# Fitting an antibody Fv to a DUF1654 domain

This site on a DUF1654 domain-containing protein from Gammaproteobacteria posed a mixed chemical problem. Its strands exposed hydrophobic side chains beside polar backbone groups, with charged residues in the neighbouring loops. A binder had to cover the nonpolar surface without leaving buried polar groups unpaired.

Target sequence: MILAFPSPYERLSRRVSRAIQTATCHRRQQLVIMRQPGETQDDWSRLMARLAREAAVSVISITADDILLSWRARATESA

Starting Fv: VH: QVQLVQSGAEVKKPGASVKVSCKASGYIFLDSFINWVRQAPRQGLEWMGMIAAELGHTRYAQKFKDRVTMTRDTSTSTVYMELSSLRSEDTAVYYCARMQFNEEIGAALVYWGQGTLVTVSS VL: DIVMTQTPLSLSVTPGQPASISCRSSESVVDSQGKTVLYWYLHKPGQPPQLLIYLVSNRFSGVPDRFSGSGSGTDFTLKISRVEAEDVGVYYCMQNARAPLTFGGGTKVEIK

Binder residues are marked HC (heavy chain) or LC (light chain) and numbered sequentially along each chain. All structures were predicted, and the binding outcomes were computed from them rather than measured.

Initially, HC Phe33, Met50, Ala52, Met99, Phe101 and Ala107 covered a patch formed by target Val32, Met34, Ile62 and Leu68. Salt bridges to target Arg28 and Asp66 flanked it, while the light chain hydrogen-bonded to target backbone. Each round began from the parent, the best design up to that point.

## Round 1: HC Glu54Tyr

HC Glu54Tyr was predicted to bind far better and became the parent. In CDR-H2, glutamate had formed a salt bridge with target Arg28. Tyrosine instead lay against target Ala23, Arg28 and Leu31 and hydrogen-bonded to target His26. A ring that buried surface while offering a polar tip probably outweighed the lost charge pair.

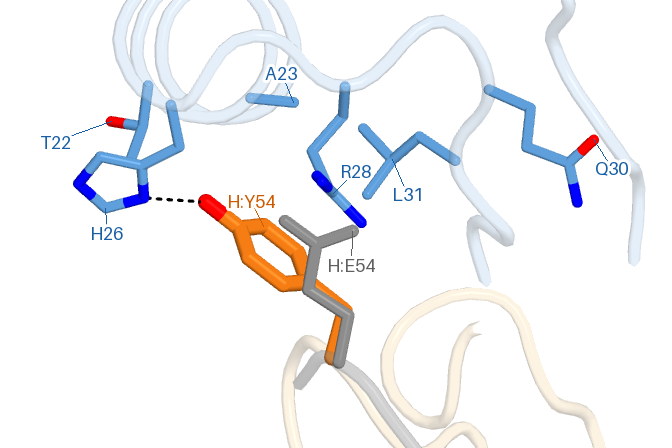
HC Glu54Tyr is shown with the old side chain gray, the new one orange, and target residues including Ala23, His26, Arg28 and Leu31 blue. These views use one predicted model apiece and draw its polar contacts as dashes; the text goes by what most predictions agree on, which may be fewer bonds.

## Round 2: HC Leu55Tyr

HC Leu55Tyr came out far behind in the prediction and was discarded. Leucine had rested against target Leu31. The variant could not be placed reliably, so a poor fit of the larger ring was only a possible explanation.

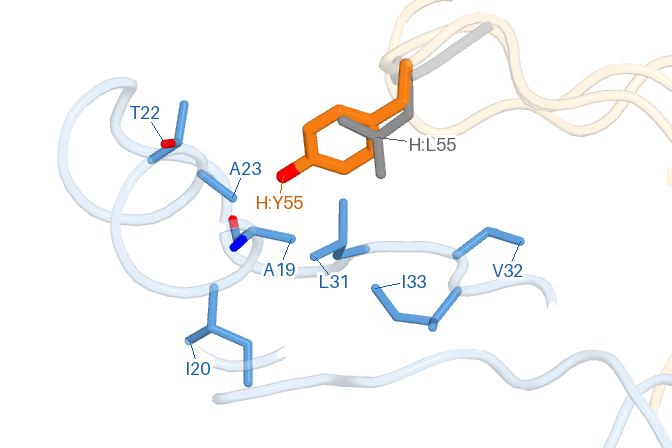
HC Leu55Tyr is overlaid on the parent's pose, near target Ala19, Thr22 and Leu31.

## Round 3: HC Glu103Tyr/LC Gln33Lys

With HC Glu103Tyr/LC Gln33Lys, the modelled interaction became much weaker, and the parent stayed. HC residue 103 exchanged a hydrogen bond to target Ser58 for packing against target Ile60 and Ala75. LC residue 33 lost its hydrogen bonds to the backbone of target Val59 and Ser61, although HC Leu30 gained a backbone bond to target Arg28. The polar losses may have dominated, but this round could not apportion the blame.

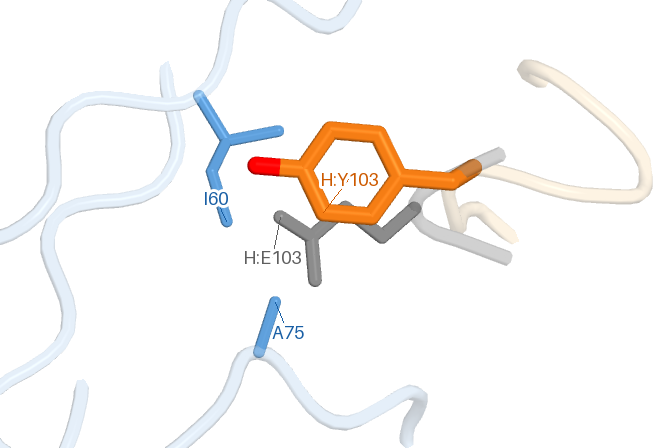
HC Glu103Tyr appears beside target Ile60 and Ala75, with the parent overlaid on the new pose.

## Round 4: HC Phe101Ile/LC Asp31Asn

HC Phe101Ile/LC Asp31Asn was predicted to be beneficial, and both substitutions were carried forward. In CDR-H3, isoleucine kept phenylalanine's contacts with target Ile62 and Leu68 and added target Ile60, suggesting that a branched side chain suited this aliphatic cluster. LC Asn31 only grazed target Ser61, where aspartate had packed. LC Ser32 lost its hydrogen bond to that serine, while LC Gln33 settled against target Ile60 and Ser61. Neither substitution was tested alone.

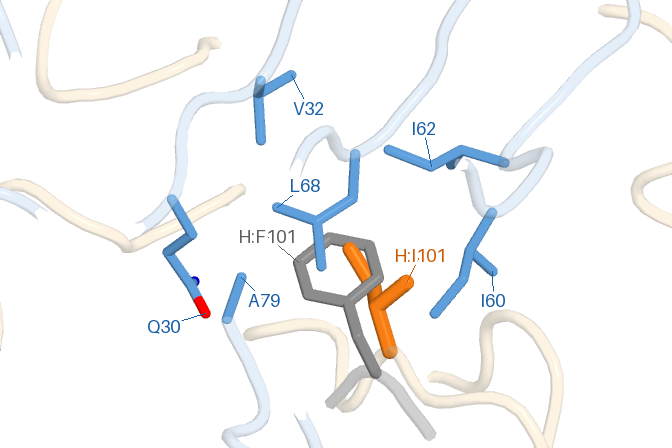
HC Phe101Ile is shown among target Val32, Ile60, Ile62 and Leu68.

## Round 5: LC Gln33Lys/Ala97Glu

LC Gln33Lys/Ala97Glu was predicted to be neutral and was not kept. Lysine preserved the bond to the backbone of target Val59 but lost glutamine's contacts with target Ile60 and Ser61. LC residue 97 still bonded to target Ala64 through main-chain atoms, which alanine and glutamate share.

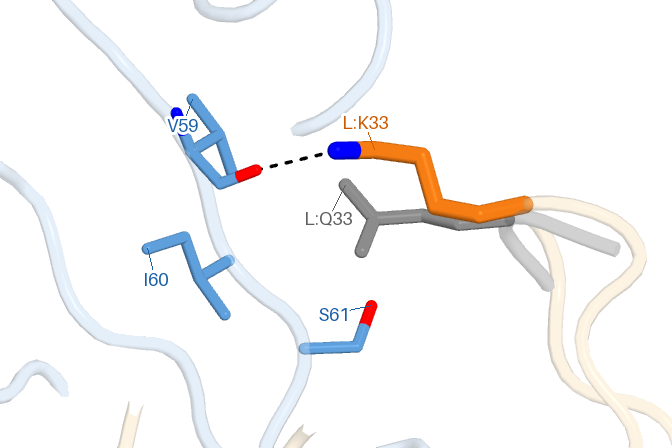
LC Gln33Lys is shown beside target Val59, Ile60 and Ser61.

## Round 6: HC Ile28Arg/Gln100Tyr

HC Ile28Arg/Gln100Tyr came out level in the prediction, leaving the parent in place. Isoleucine had only brushed target Arg28, and its replacement found no lasting partner. Neither side chain at HC position 100 engaged the target steadily. A hydrogen bond from HC His57 to target Gln36 disappeared without evident cost.

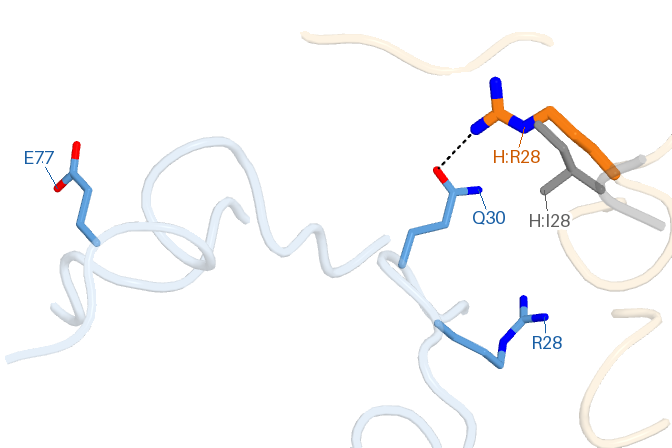
HC Ile28Arg is drawn with target Arg28, Gln30 and Glu77.

## Round 7: HC Thr58Ile/Gln100Met

HC Thr58Ile/Gln100Met left predicted binding about the same and was set aside. Both threonine and isoleucine merely skimmed target Met34, and HC residue 100 remained unengaged, so the added hydrophobicity probably had little to cover. HC His57 lost its contacts with target Gln36.

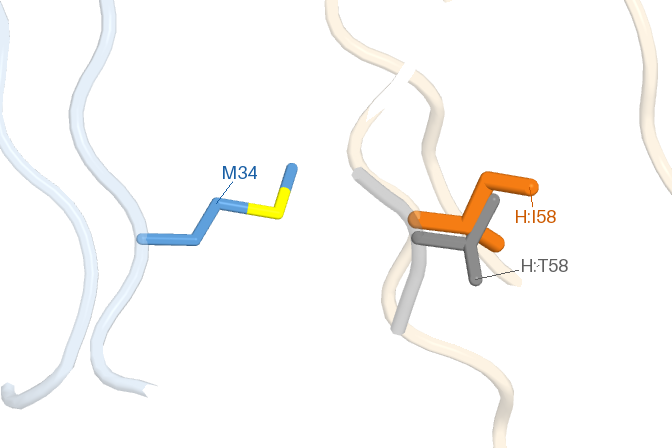
HC Thr58Ile appears next to target Met34.

## Round 8: HC Asn102Thr

HC Asn102Thr was predicted to be neutral, so asparagine stayed. Either small polar side chain made only glancing contact with target Ile60, suggesting that this CDR-H3 position contributed little directly.

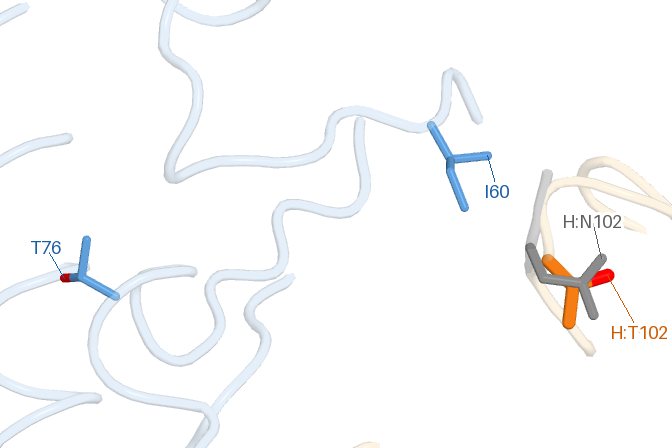
HC Asn102Thr is shown with target Ile60 and Thr76.

## Round 9: HC Phe33Val/His57Asn

The modelled interaction grew stronger with HC Phe33Val/His57Asn, which became the parent. Phenylalanine had contacted target Val32, Met34, Ile62 and Asp66, whereas valine scarcely reached target Val32. Asparagine gave up histidine's contacts with target Gln36, stayed against target Met34, and hydrogen-bonded to the backbone of target Val32.

Nearby, HC Met50 gained packing against target Ile62 and Asp66, and HC Asp31 gained a backbone hydrogen bond to target Gln30, though LC Gln33 lost its packing. Methionine may have compensated for the missing ring while the short amide satisfied exposed strand backbone, but the credit belonged to the pair.

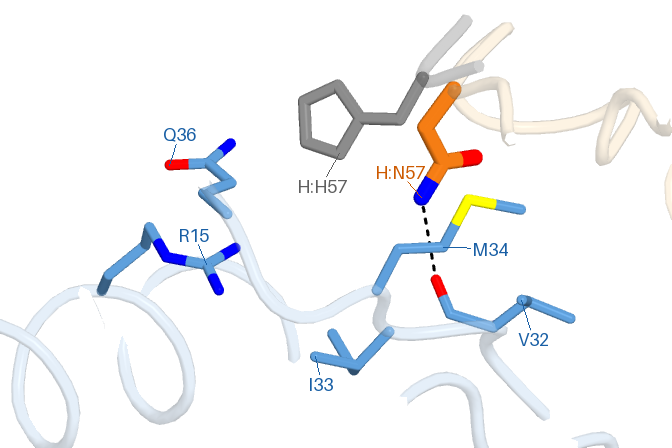
HC His57Asn is drawn with target Val32, Met34 and Gln36.

## Round 10: HC Leu30Ser

HC Leu30Ser made no appreciable difference to predicted binding and was dropped. In CDR-H1, leucine's packing against target Arg28 gave way to backbone and side-chain hydrogen bonds with the same residue. Arginine offers both a nonpolar stem and a polar head, so the exchange may have been even.

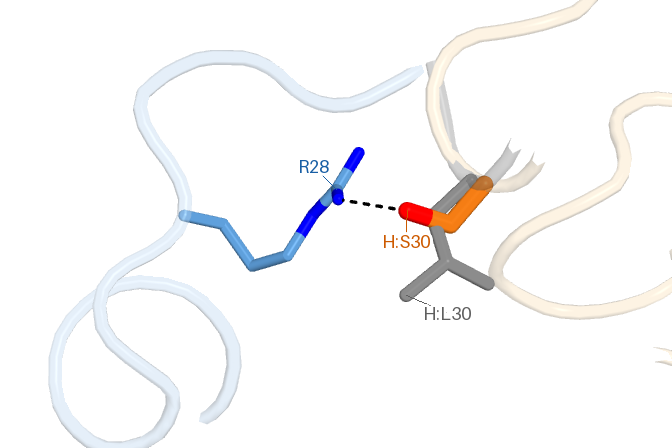
HC Leu30Ser is shown beside target Arg28.

## Round 11: HC Leu30Ile

HC Leu30Ile tied with the parent in the prediction, and leucine remained. Isoleucine hardly reached target Arg28, which suggested that leucine's packing there was worth little.

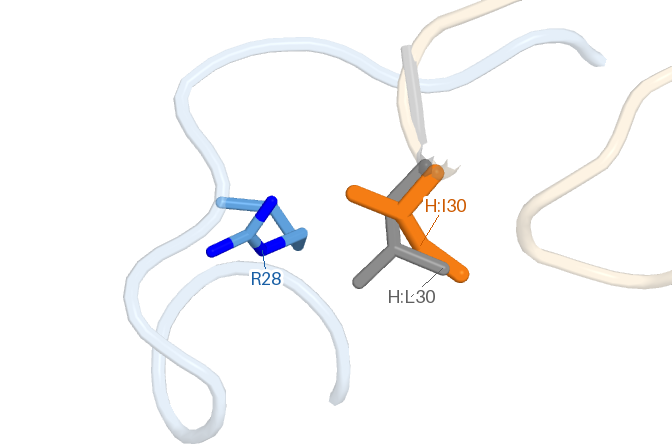
HC Leu30Ile appears with target Arg28.

## Round 12: LC Asn96Gln/Ala97Glu

LC Asn96Gln/Ala97Glu was predicted to be neutral and was not adopted. In CDR-L3, asparagine had lightly touched target Ile62 and Thr63, and the longer glutamine hydrogen-bonded to the backbone of target Ile62. The main-chain bond to target Ala64 persisted, but LC Ala99 lost its packing against target Thr63, possibly offsetting the gain.

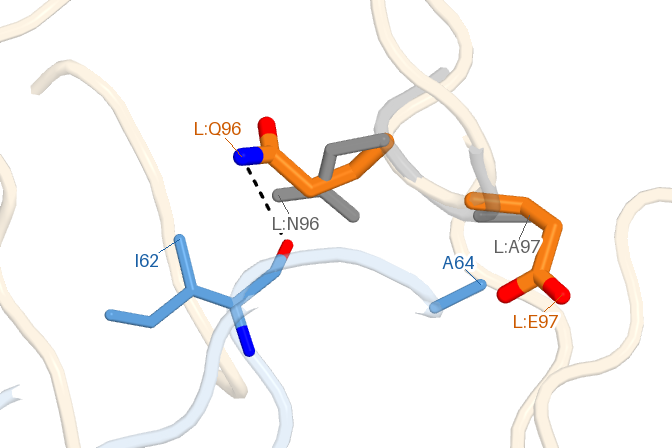
LC Asn96Gln/Ala97Glu is shown with target Ile62 and Ala64.

## Round 13: HC Leu55Tyr/Ile101Asn

HC Leu55Tyr/Ile101Asn was predicted to bind worse and was rejected. Tyrosine kept the contact with target Leu31, added packing against target Ala19 and Thr22, and bonded to the backbone of target Ala19. However, HC Asn57 lost its bond to target Val32, and HC Asn101 surrendered most of isoleucine's contact with target Ile60, Ile62 and Leu68. A polar amide probably suited that cluster poorly, although round 2 implicated the tyrosine too.

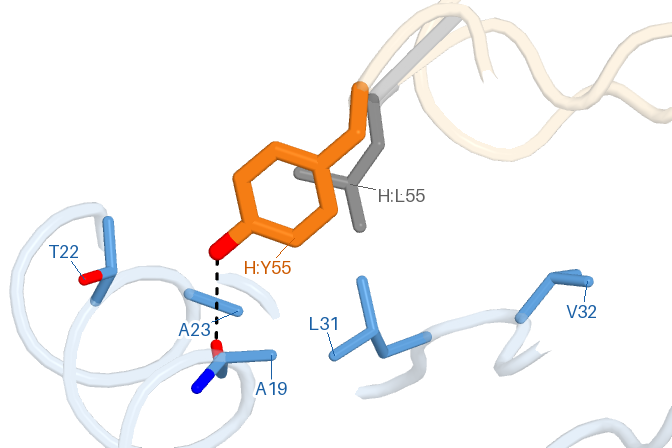
HC Leu55Tyr is drawn among target Ala19, Thr22 and Leu31.

## Round 14: HC Val33Leu/LC Gln33Phe

The modelled interaction held steady with HC Val33Leu/LC Gln33Phe, and the parent was retained. Leucine reached target Ile62, where valine had only grazed target Val32, and HC Arg59 gained packing against target Asp66. Phenylalanine replaced glutamine's hydrogen bonds to target Val59 and Ser61 with nonpolar contact. Added packing may have balanced lost bonds.

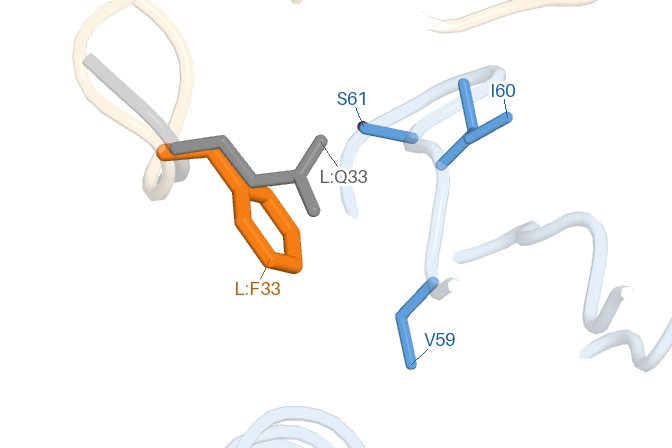
LC Gln33Phe appears beside target Val59, Ile60 and Ser61.

## Round 15: LC Ala97Glu

LC Ala97Glu alone came out even in the prediction and was not kept. Its main-chain bond to target Ala64 survived, consistent with a role largely independent of the side chain. LC Ala99 lost packing against target Thr63, while HC Arg59 gained it against target Asp66.

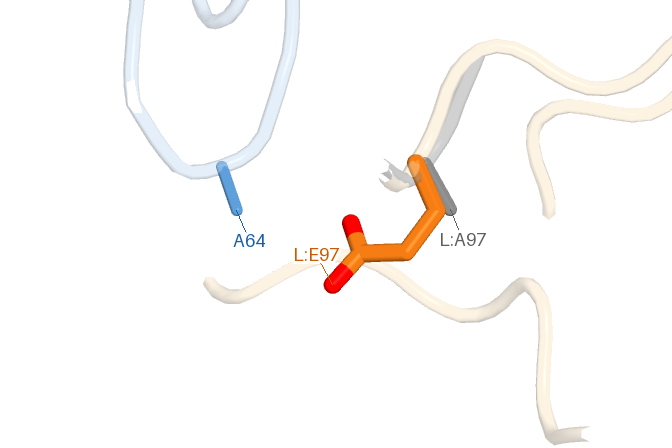
LC Ala97Glu is shown next to target Ala64.

## Round 16: LC Gln33Lys

LC Gln33Lys alone was predicted to be neutral, so glutamine stayed. Lysine kept the bond to the backbone of target Val59 and lost those to target Ser61. This tolerance pointed toward HC Glu103Tyr, or the combination, as the liability in round 3, though the parent had since changed.

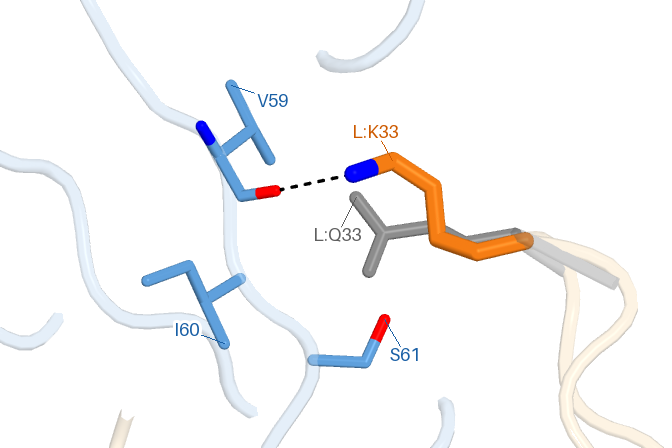
LC Gln33Lys is drawn with target Val59, Ile60 and Ser61.

## The final design and the target's preferences

The best design was that of round 9, carrying HC Phe33Val/Glu54Tyr/His57Asn/Phe101Ile and LC Asp31Asn. It was predicted to bind far better than the starting Fv, and its interface was modelled with confidence.

Final Fv: VH: QVQLVQSGAEVKKPGASVKVSCKASGYIFLDSVINWVRQAPRQGLEWMGMIAAYLGNTRYAQKFKDRVTMTRDTSTSTVYMELSSLRSEDTAVYYCARMQINEEIGAALVYWGQGTLVTVSS VL: DIVMTQTPLSLSVTPGQPASISCRSSESVVNSQGKTVLYWYLHKPGQPPQLLIYLVSNRFSGVPDRFSGSGSGTDFTLKISRVEAEDVGVYYCMQNARAPLTFGGGTKVEIK

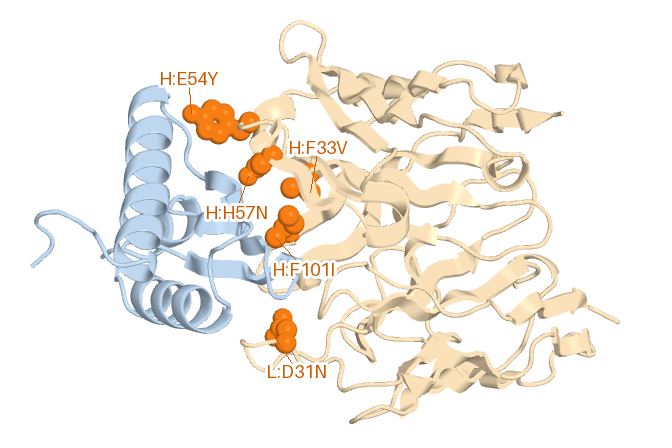
The final complex shows the target in pale blue, the binder in pale orange, and side chains that differ from the start as orange spheres.

The predictions favored an interface carried mainly by the heavy chain. The clearest preference was for HC Tyr54, whose ring and hydroxyl suited the surface around target Ala23, His26, Arg28 and Leu31. Nonpolar side chains covered the strands: HC Leu55 on target Leu31, HC Ile101 on target Ile60, Ile62 and Leu68, and HC Met50, Met99 and Ala107 around target Ile62. A smaller aliphatic residue at HC position 33 was favored together with a backbone-binding amide at HC position 57.

Around this core, the final model retained salt bridges from HC Asp31 to target Arg28 and Arg72, and from HC Arg59 to target Asp66, although neither binder position was varied. HC position 30 and LC positions 33 and 97 tolerated substitution without predicted gain. The predictions argued against tyrosine at HC position 55 and, less certainly because they were tested only in pairs, against asparagine at HC position 101 and tyrosine in place of HC Glu103.